# Interface variants of a minibinder against a staphylococcal YpoC-like protein

The target was a YpoC-like domain-containing protein from Staphylococcus.

Target sequence: MIDYKSQFLDLEHQLDALATKRLVGKPPSFELLDDYYHLLISYFKDINHISSIEALDDVHLIIKPFNLEERLTYILQRKHHYMGYQQMKTLKSELIKMHAAYRVRYEDDGAS

Starting binder sequence: NSSSYELLSPEEKKVVDKLAKELDILLAELQNIKDNPKSSRAQMVEAMDKVDDVLEELFEYASDVGEKFYQRYVKIMTEPQ

The two are predicted to dock like this:
Amino acid sequence: MIDYKSQFLDLEHQLDALATKRLVGKPPSFELLDDYYHLLISYFKDINHISSIEALDDVHLIIKPFNLEERLTYILQRKHHYMGYQQMKTLKSELIKMHAAYRVRYEDDGAS
Amino acid sequence: NSSSYELLSPEEKKVVDKLAKELDILLAELQNIKDNPKSSRAQMVEAMDKVDDVLEELFEYASDVGEKFYQRYVKIMTEPQ
């Protein structure tokens, strides 16, 4: 089983190192940015128990950040840009927080 | 190490101040588009794109100022309509 948080951390360490060299958004960063995008989309799909992000307007999402559709549209267009990376990190952090809150609220079995 | 506005040359401070004034305008426009129920998704994405273009340049000069504006932008994007 793949640990999403560990993978995000690993990619962020590499991308943040490139950022200190002003290389995020340039060819050395593109593969890592693609990997980050795919990990983000995979995580979003897994926590919502869906297999596709097409037609999100028609799907009830358990974990849905505000302005999600606009933010995903922007991210897909700009994922090879520095600000695209910043937006992906913001969305990732929101998803982690919302998922943790959902788990506390609905997965507390009351054991002690 | 992050960059700081306080450490910039006078010429660099002028550039940052100009970008900050531009961001004030663009963030107000983004807020208006968000608050207008007639706005399209394409209008919203375009407004986001304009903000991000200026933020990207601002971060190259002064990351502390860039972060302050980015947090304003995030607040607009993450709050309910």
């Amino acid at each position: 089983m793949i640990d999403y948080k560990s993978q995000f951390l690993d990619l962020e360490h590499q991308l943040d190192a490139l950022a200190t060299k002003r290389l995020v958004g340039k060819p050395p960063s593109f593969e890592l940015l693609d990997d980050y995008y795919h990990l983000l989309i995979s995580y979003f799909k897994d926590i919502n128990h869906i297999s596709s992000i097409e037609a999100l307007d028609d799907v009830h999402l358990i974990i849905k950040p505000f302005n999600l559709e606009e933010r995903l549209t922007y991210i897909l267009q700009r994922k090879h840009h520095y600000m695209g990376y910043q937006q992906m990190k913001t969305l990732k952090s929101e998803l982690i927080k919302m998922h943790a809150a959902y788990r506390v609220r609905y997965e507390d079995d009351g054991a002690s | 190490n992050s960059s700081s506005y306080e450490l910039l040359s006078p010429e660099e401070k002028k550039v940052v101040d100009k970008l900050a004034k531009e961001l004030d305008i663009l963030l107000a426009e983004l807020q208006n588009i968000k608050d207008n129920p007639k706005s399209s998704r394409a209008q919203m994405v375009e407004a986001m794109d304009k903000v991000d273009d200026v933020l990207e340049e601002l971060f190259e000069y002064a990351s502390d100022v860039g972060e302050k504006f980015y947090q304003r932008y995030v607040k607009i994007m993450t709050e309910p309509q």

All structures and binding outcomes were predicted in silico, and none was measured.

## 1. E56L

E56L, in binder helix 2, reduced predicted binding relative to the starting design, the first incumbent. Glutamate had rested against target Y82 and M83, whereas leucine reached only Y82. Binder M77 also lost its packing against target N67, so the more hydrophobic side chain apparently gave a poorer fit.

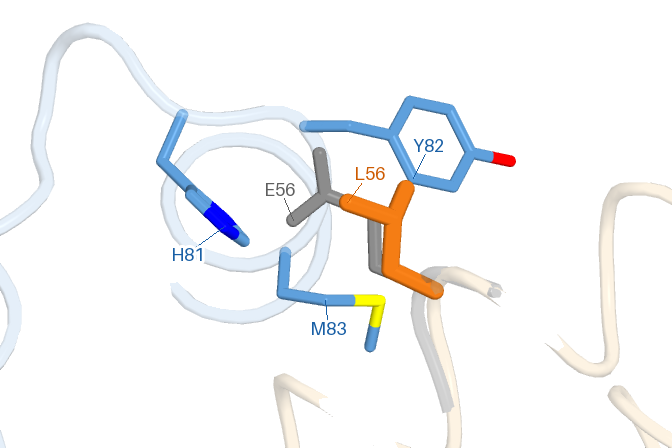
E56L beside target H81, Y82 and M83, with the old side chain gray, the new one orange and target residues blue. Dashes in these pictures mark polar contacts in a single prediction; the text counts only contacts that most of the models share.

## 2. R41M

Predicted binding was unchanged by R41M in helix 2. Methionine retained the packing against target E69 and E70 but gave up arginine's salt bridges to target D57 and E70, suggesting that these charge pairs contributed little.

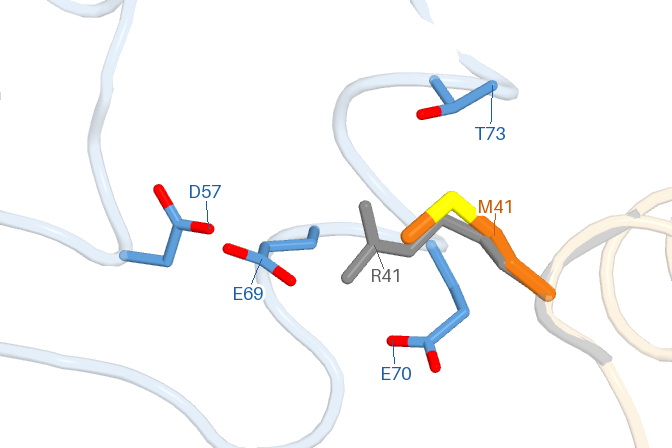
R41M with target D57, E69, E70 and T73.

## 3. L55V

The helix 2 variant L55V underperformed in silico. Both side chains touched target M83, although binder V45 lost contact with target E70. Valine's shorter reach and lower helix propensity may have contributed.

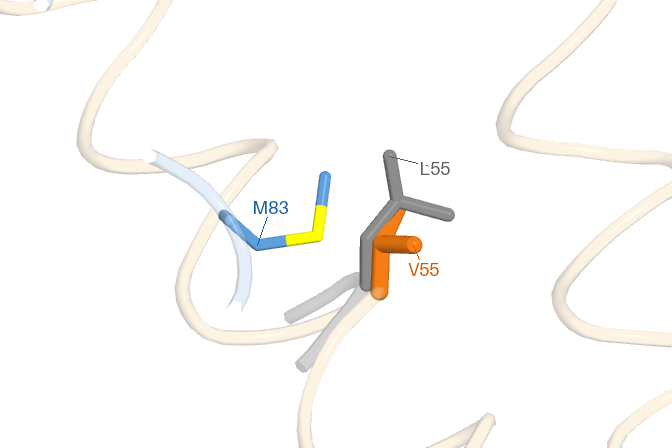
L55V next to target M83.

## 4. R41Y

R41Y performed on a par with the incumbent in silico. Tyrosine lay against target E69, E70 and T73 and formed hydrogen bonds to T73 and the E69 backbone. Either these offset the lost salt bridges, or the position had little influence.

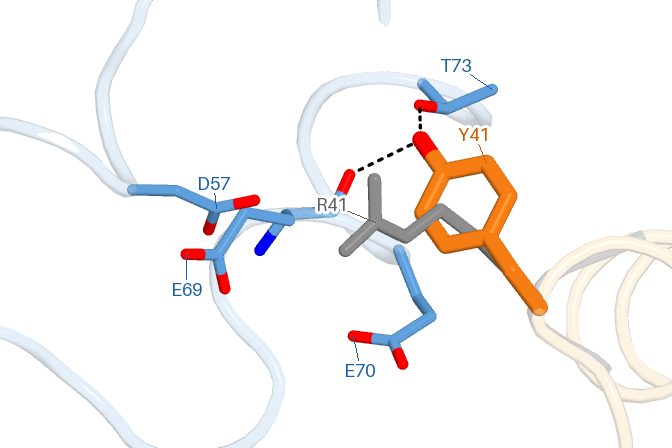
R41Y with target D57, E69, E70 and T73.

## 5. Y70L

Y70L, in helix 3, sharply reduced predicted binding. Tyrosine had contacted target M83 and Q86 while hydrogen bonding to target T90 and the Q86 backbone. The variant could not be placed reliably on the target. Leucine lacks both the ring and the hydroxyl, so either loss could have been responsible.

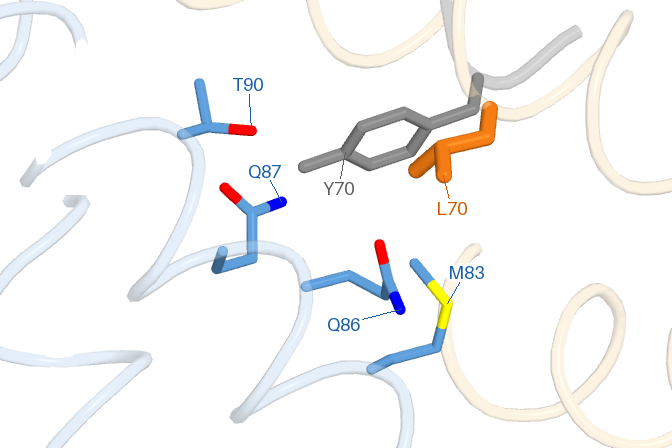
Y70L among target M83, Q86, Q87 and T90.

## 6. D49I

Predicted binding was greatly improved by D49I in helix 2, and this variant became the incumbent. Aspartate had formed a salt bridge with target R78, whereas isoleucine settled against target Y74. Covering that aromatic ring with a nonpolar side chain was probably worth more than the charge pair, particularly as binder D53 offered R78 another acidic partner.

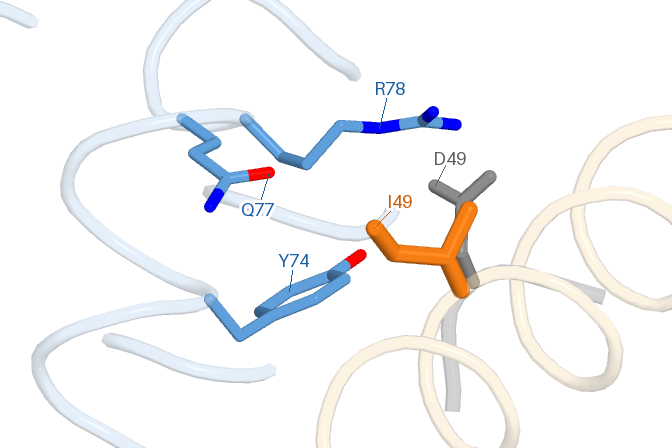
D49I beside target Y74, Q77 and R78.

## 7. M77L

On the D49I incumbent, M77L in helix 3 left predicted binding unchanged. The backbone hydrogen bond to target N67 persisted, but packing against target N67 and R71 disappeared. Elsewhere, binder M44 gained contact with N67, perhaps compensating, while binder D52 lost a hydrogen bond to target Q87.

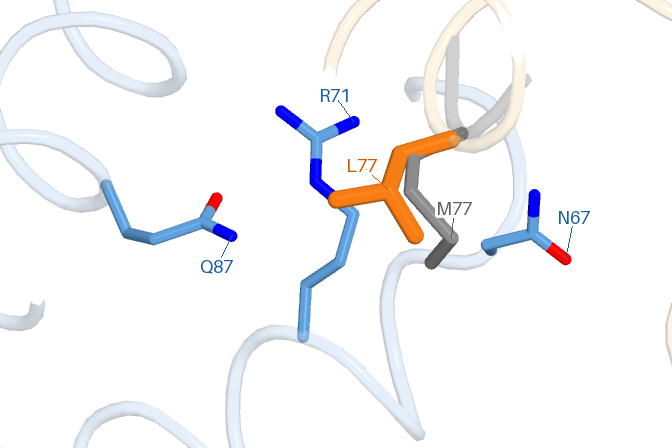
M77L with target N67, R71 and Q87.

## 8. E79Q

E79Q, in the binder's C-terminal loop, made no appreciable difference to predicted binding. Both residues only grazed target F66, consistent with a peripheral position whose charge mattered little.

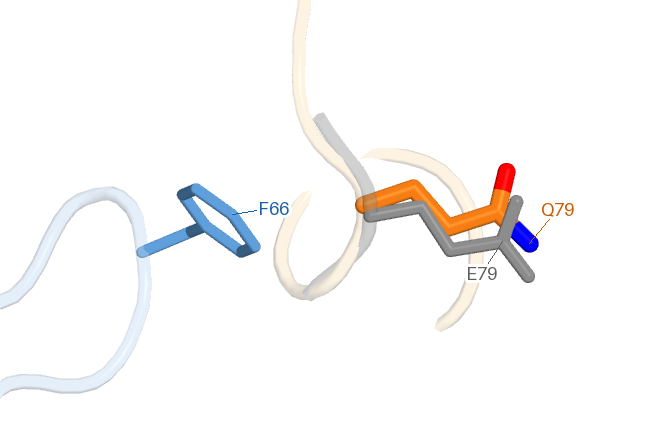
E79Q near target F66.

## 9. M77Y

M77Y was expected to reduce affinity. Tyrosine kept the backbone hydrogen bond to target N67 and the contact with target R71, but leaned on target Q87 in place of N67. Binder V45 gained contact with target Y74, while binder M48 parted from target E70 and R71. The bulky ring may have disturbed neighboring packing in a way that leucine had not.

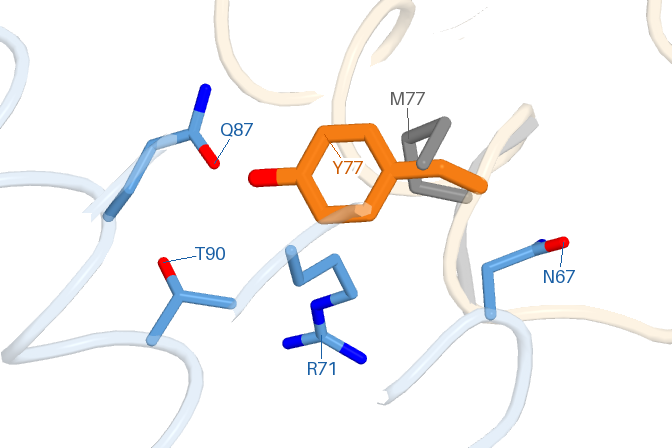
M77Y among target N67, R71, Q87 and T90.

## 10. L55F

L55F matched the incumbent in silico. Phenylalanine maintained the contact with target M83, and binder E56 gained a hydrogen bond to that residue's backbone. Taken with L55V, this suggested that the position needed leucine's reach but gained nothing from further bulk.

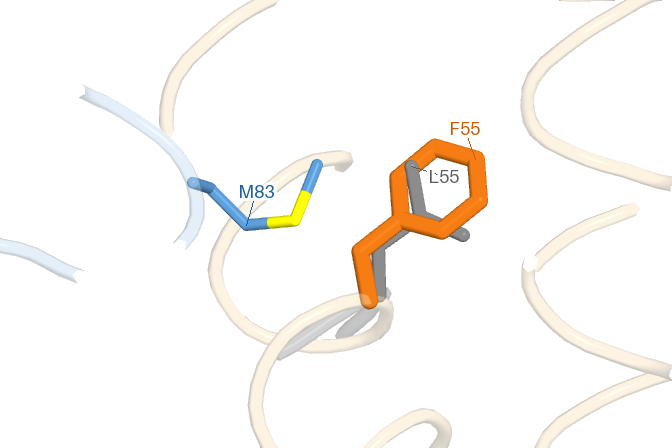
L55F next to target M83.

## 11. R41G

With R41G, predicted binding held steady. Removing the side chain eliminated the salt bridge to target D57 and the packing against target E69 and E70, leaving only a marginal contact with E70. Alongside the methionine and tyrosine variants, this implied that the side chain was dispensable.

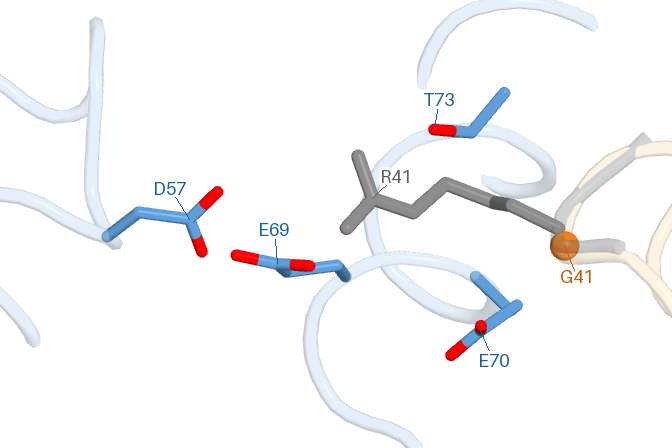
R41G with target D57, E69, E70 and T73.

## 12. F59Y

The helix 2 edit F59Y was not expected to alter affinity. Either ring sat against target Y82 and M83, and the added hydroxyl found no hydrogen-bonding partner on the target.

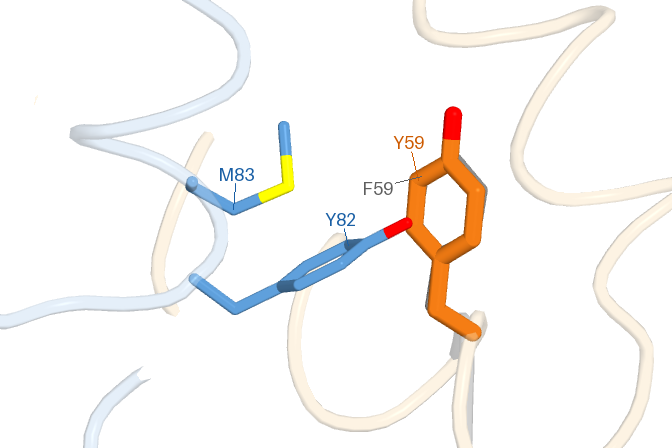
F59Y beside target Y82 and M83.

## 13. M48K

M48K, in helix 2, underperformed by a wide margin in silico. Methionine had nestled among target E70, R71 and Y74, and no dependable binding arrangement emerged for the variant. Lysine probably placed a charge where nonpolar packing was needed, with possible repulsion from R71.

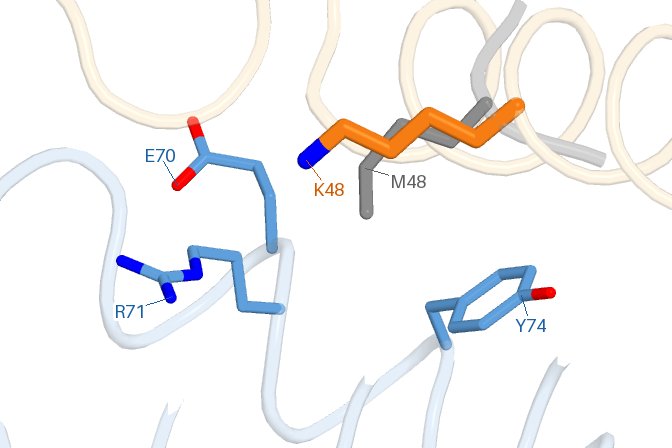
M48K among target E70, R71 and Y74.

## 14. E56W

Predicted binding was reduced by E56W. Tryptophan spread across target H81, Y82 and M83 but lacked the hydrogen bond that glutamate made to the Y82 backbone in the incumbent. Since leucine had also underperformed, the site appeared to prefer a flexible polar side chain to added hydrophobic surface.

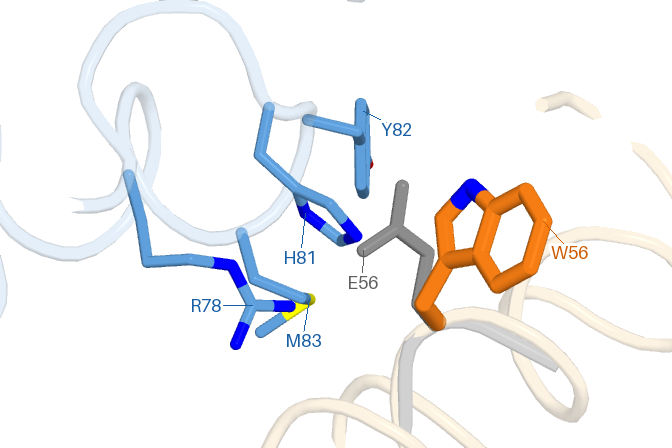
E56W with target R78, H81, Y82 and M83.

## 15. E60Y

E60Y, in helix 2, was neutral in silico. The salt bridge with target R22 gave way to packing and a backbone hydrogen bond with the same arginine, apparently an even exchange.

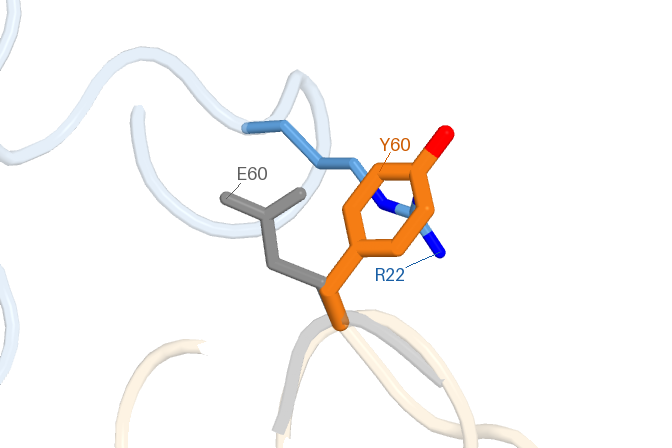
E60Y next to target R22.

## 16. Y73E

Y73E, in helix 3, outperformed the incumbent in silico and was carried forward with D49I. Glutamate preserved the hydrogen bond to target Q87 without the ring's packing. Binder V45 and Y70 gained contacts with target Y74 and Q87, respectively, and binder E56 gained a hydrogen bond to the target M83 backbone. Binder R41 lost its salt bridge to target D57, and binder M48 its contact with target E70. The smaller side chain may have let the helices settle more favorably.

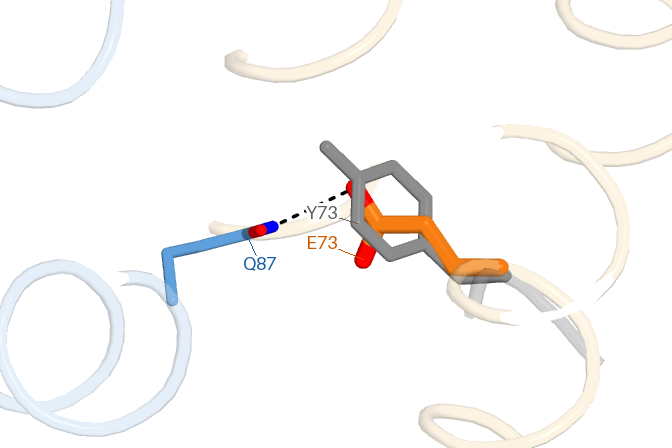
Y73E beside target Q87.

## 17. M77L with D49I/Y73E

Applied to the D49I/Y73E incumbent, M77L again left predicted binding unchanged and was not retained. Leucine kept only the backbone hydrogen bond to target N67, while binder R41 regained its salt bridge to target D57. Methionine's packing against target N67 and R71 thus seemed nonessential in both backgrounds.

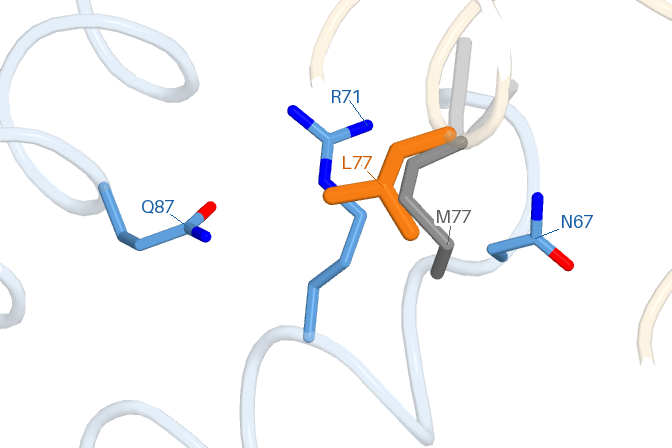
M77L near target N67, R71 and Q87.

## Final design and target preferences

The best design was D49I/Y73E, which far outperformed the starting binder in silico and had a confidently predicted interface.

Final binder sequence: NSSSYELLSPEEKKVVDKLAKELDILLAELQNIKDNPKSSRAQMVEAMIKVDDVLEELFEYASDVGEKFYQREVKIMTEPQ

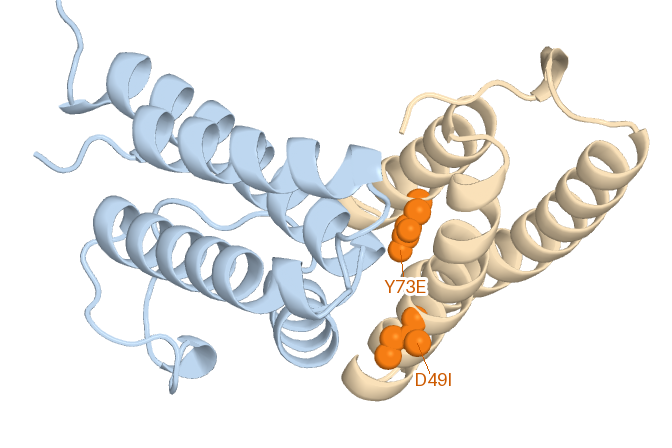
The final complex, with the target pale blue, the binder pale orange and the side chains changed by D49I/Y73E as orange spheres.

The predictions favored nonpolar side chains at binder positions 48 and 49, with methionine and isoleucine covering target Y74. On helix 3 they favored tyrosine at 70, which combined packing and hydrogen bonds around target M83, Q86, Q87 and T90, and glutamate over tyrosine at 73, facing target Q87. Near target Y82 and M83, the preferred binder residues were leucine or phenylalanine at 55 and glutamate at 56, with phenylalanine and tyrosine equivalent at 59. Binder D52 hydrogen bonded to target Y74 and Q87, and binder D53 paired with target R78, but neither was varied.

The predictions argued most strongly against lysine at binder position 48 and leucine at 70. They also disfavored valine at 55, hydrophobic replacements at 56 and tyrosine at 77, where methionine or leucine sufficed. Positions 41, 60 and 79 tolerated every edit tried. Overall, the modelled interface appeared to depend more on well-fitted packing and hydrogen bonds around target Y74, M83 and Q87 than on any salt bridge that was tested.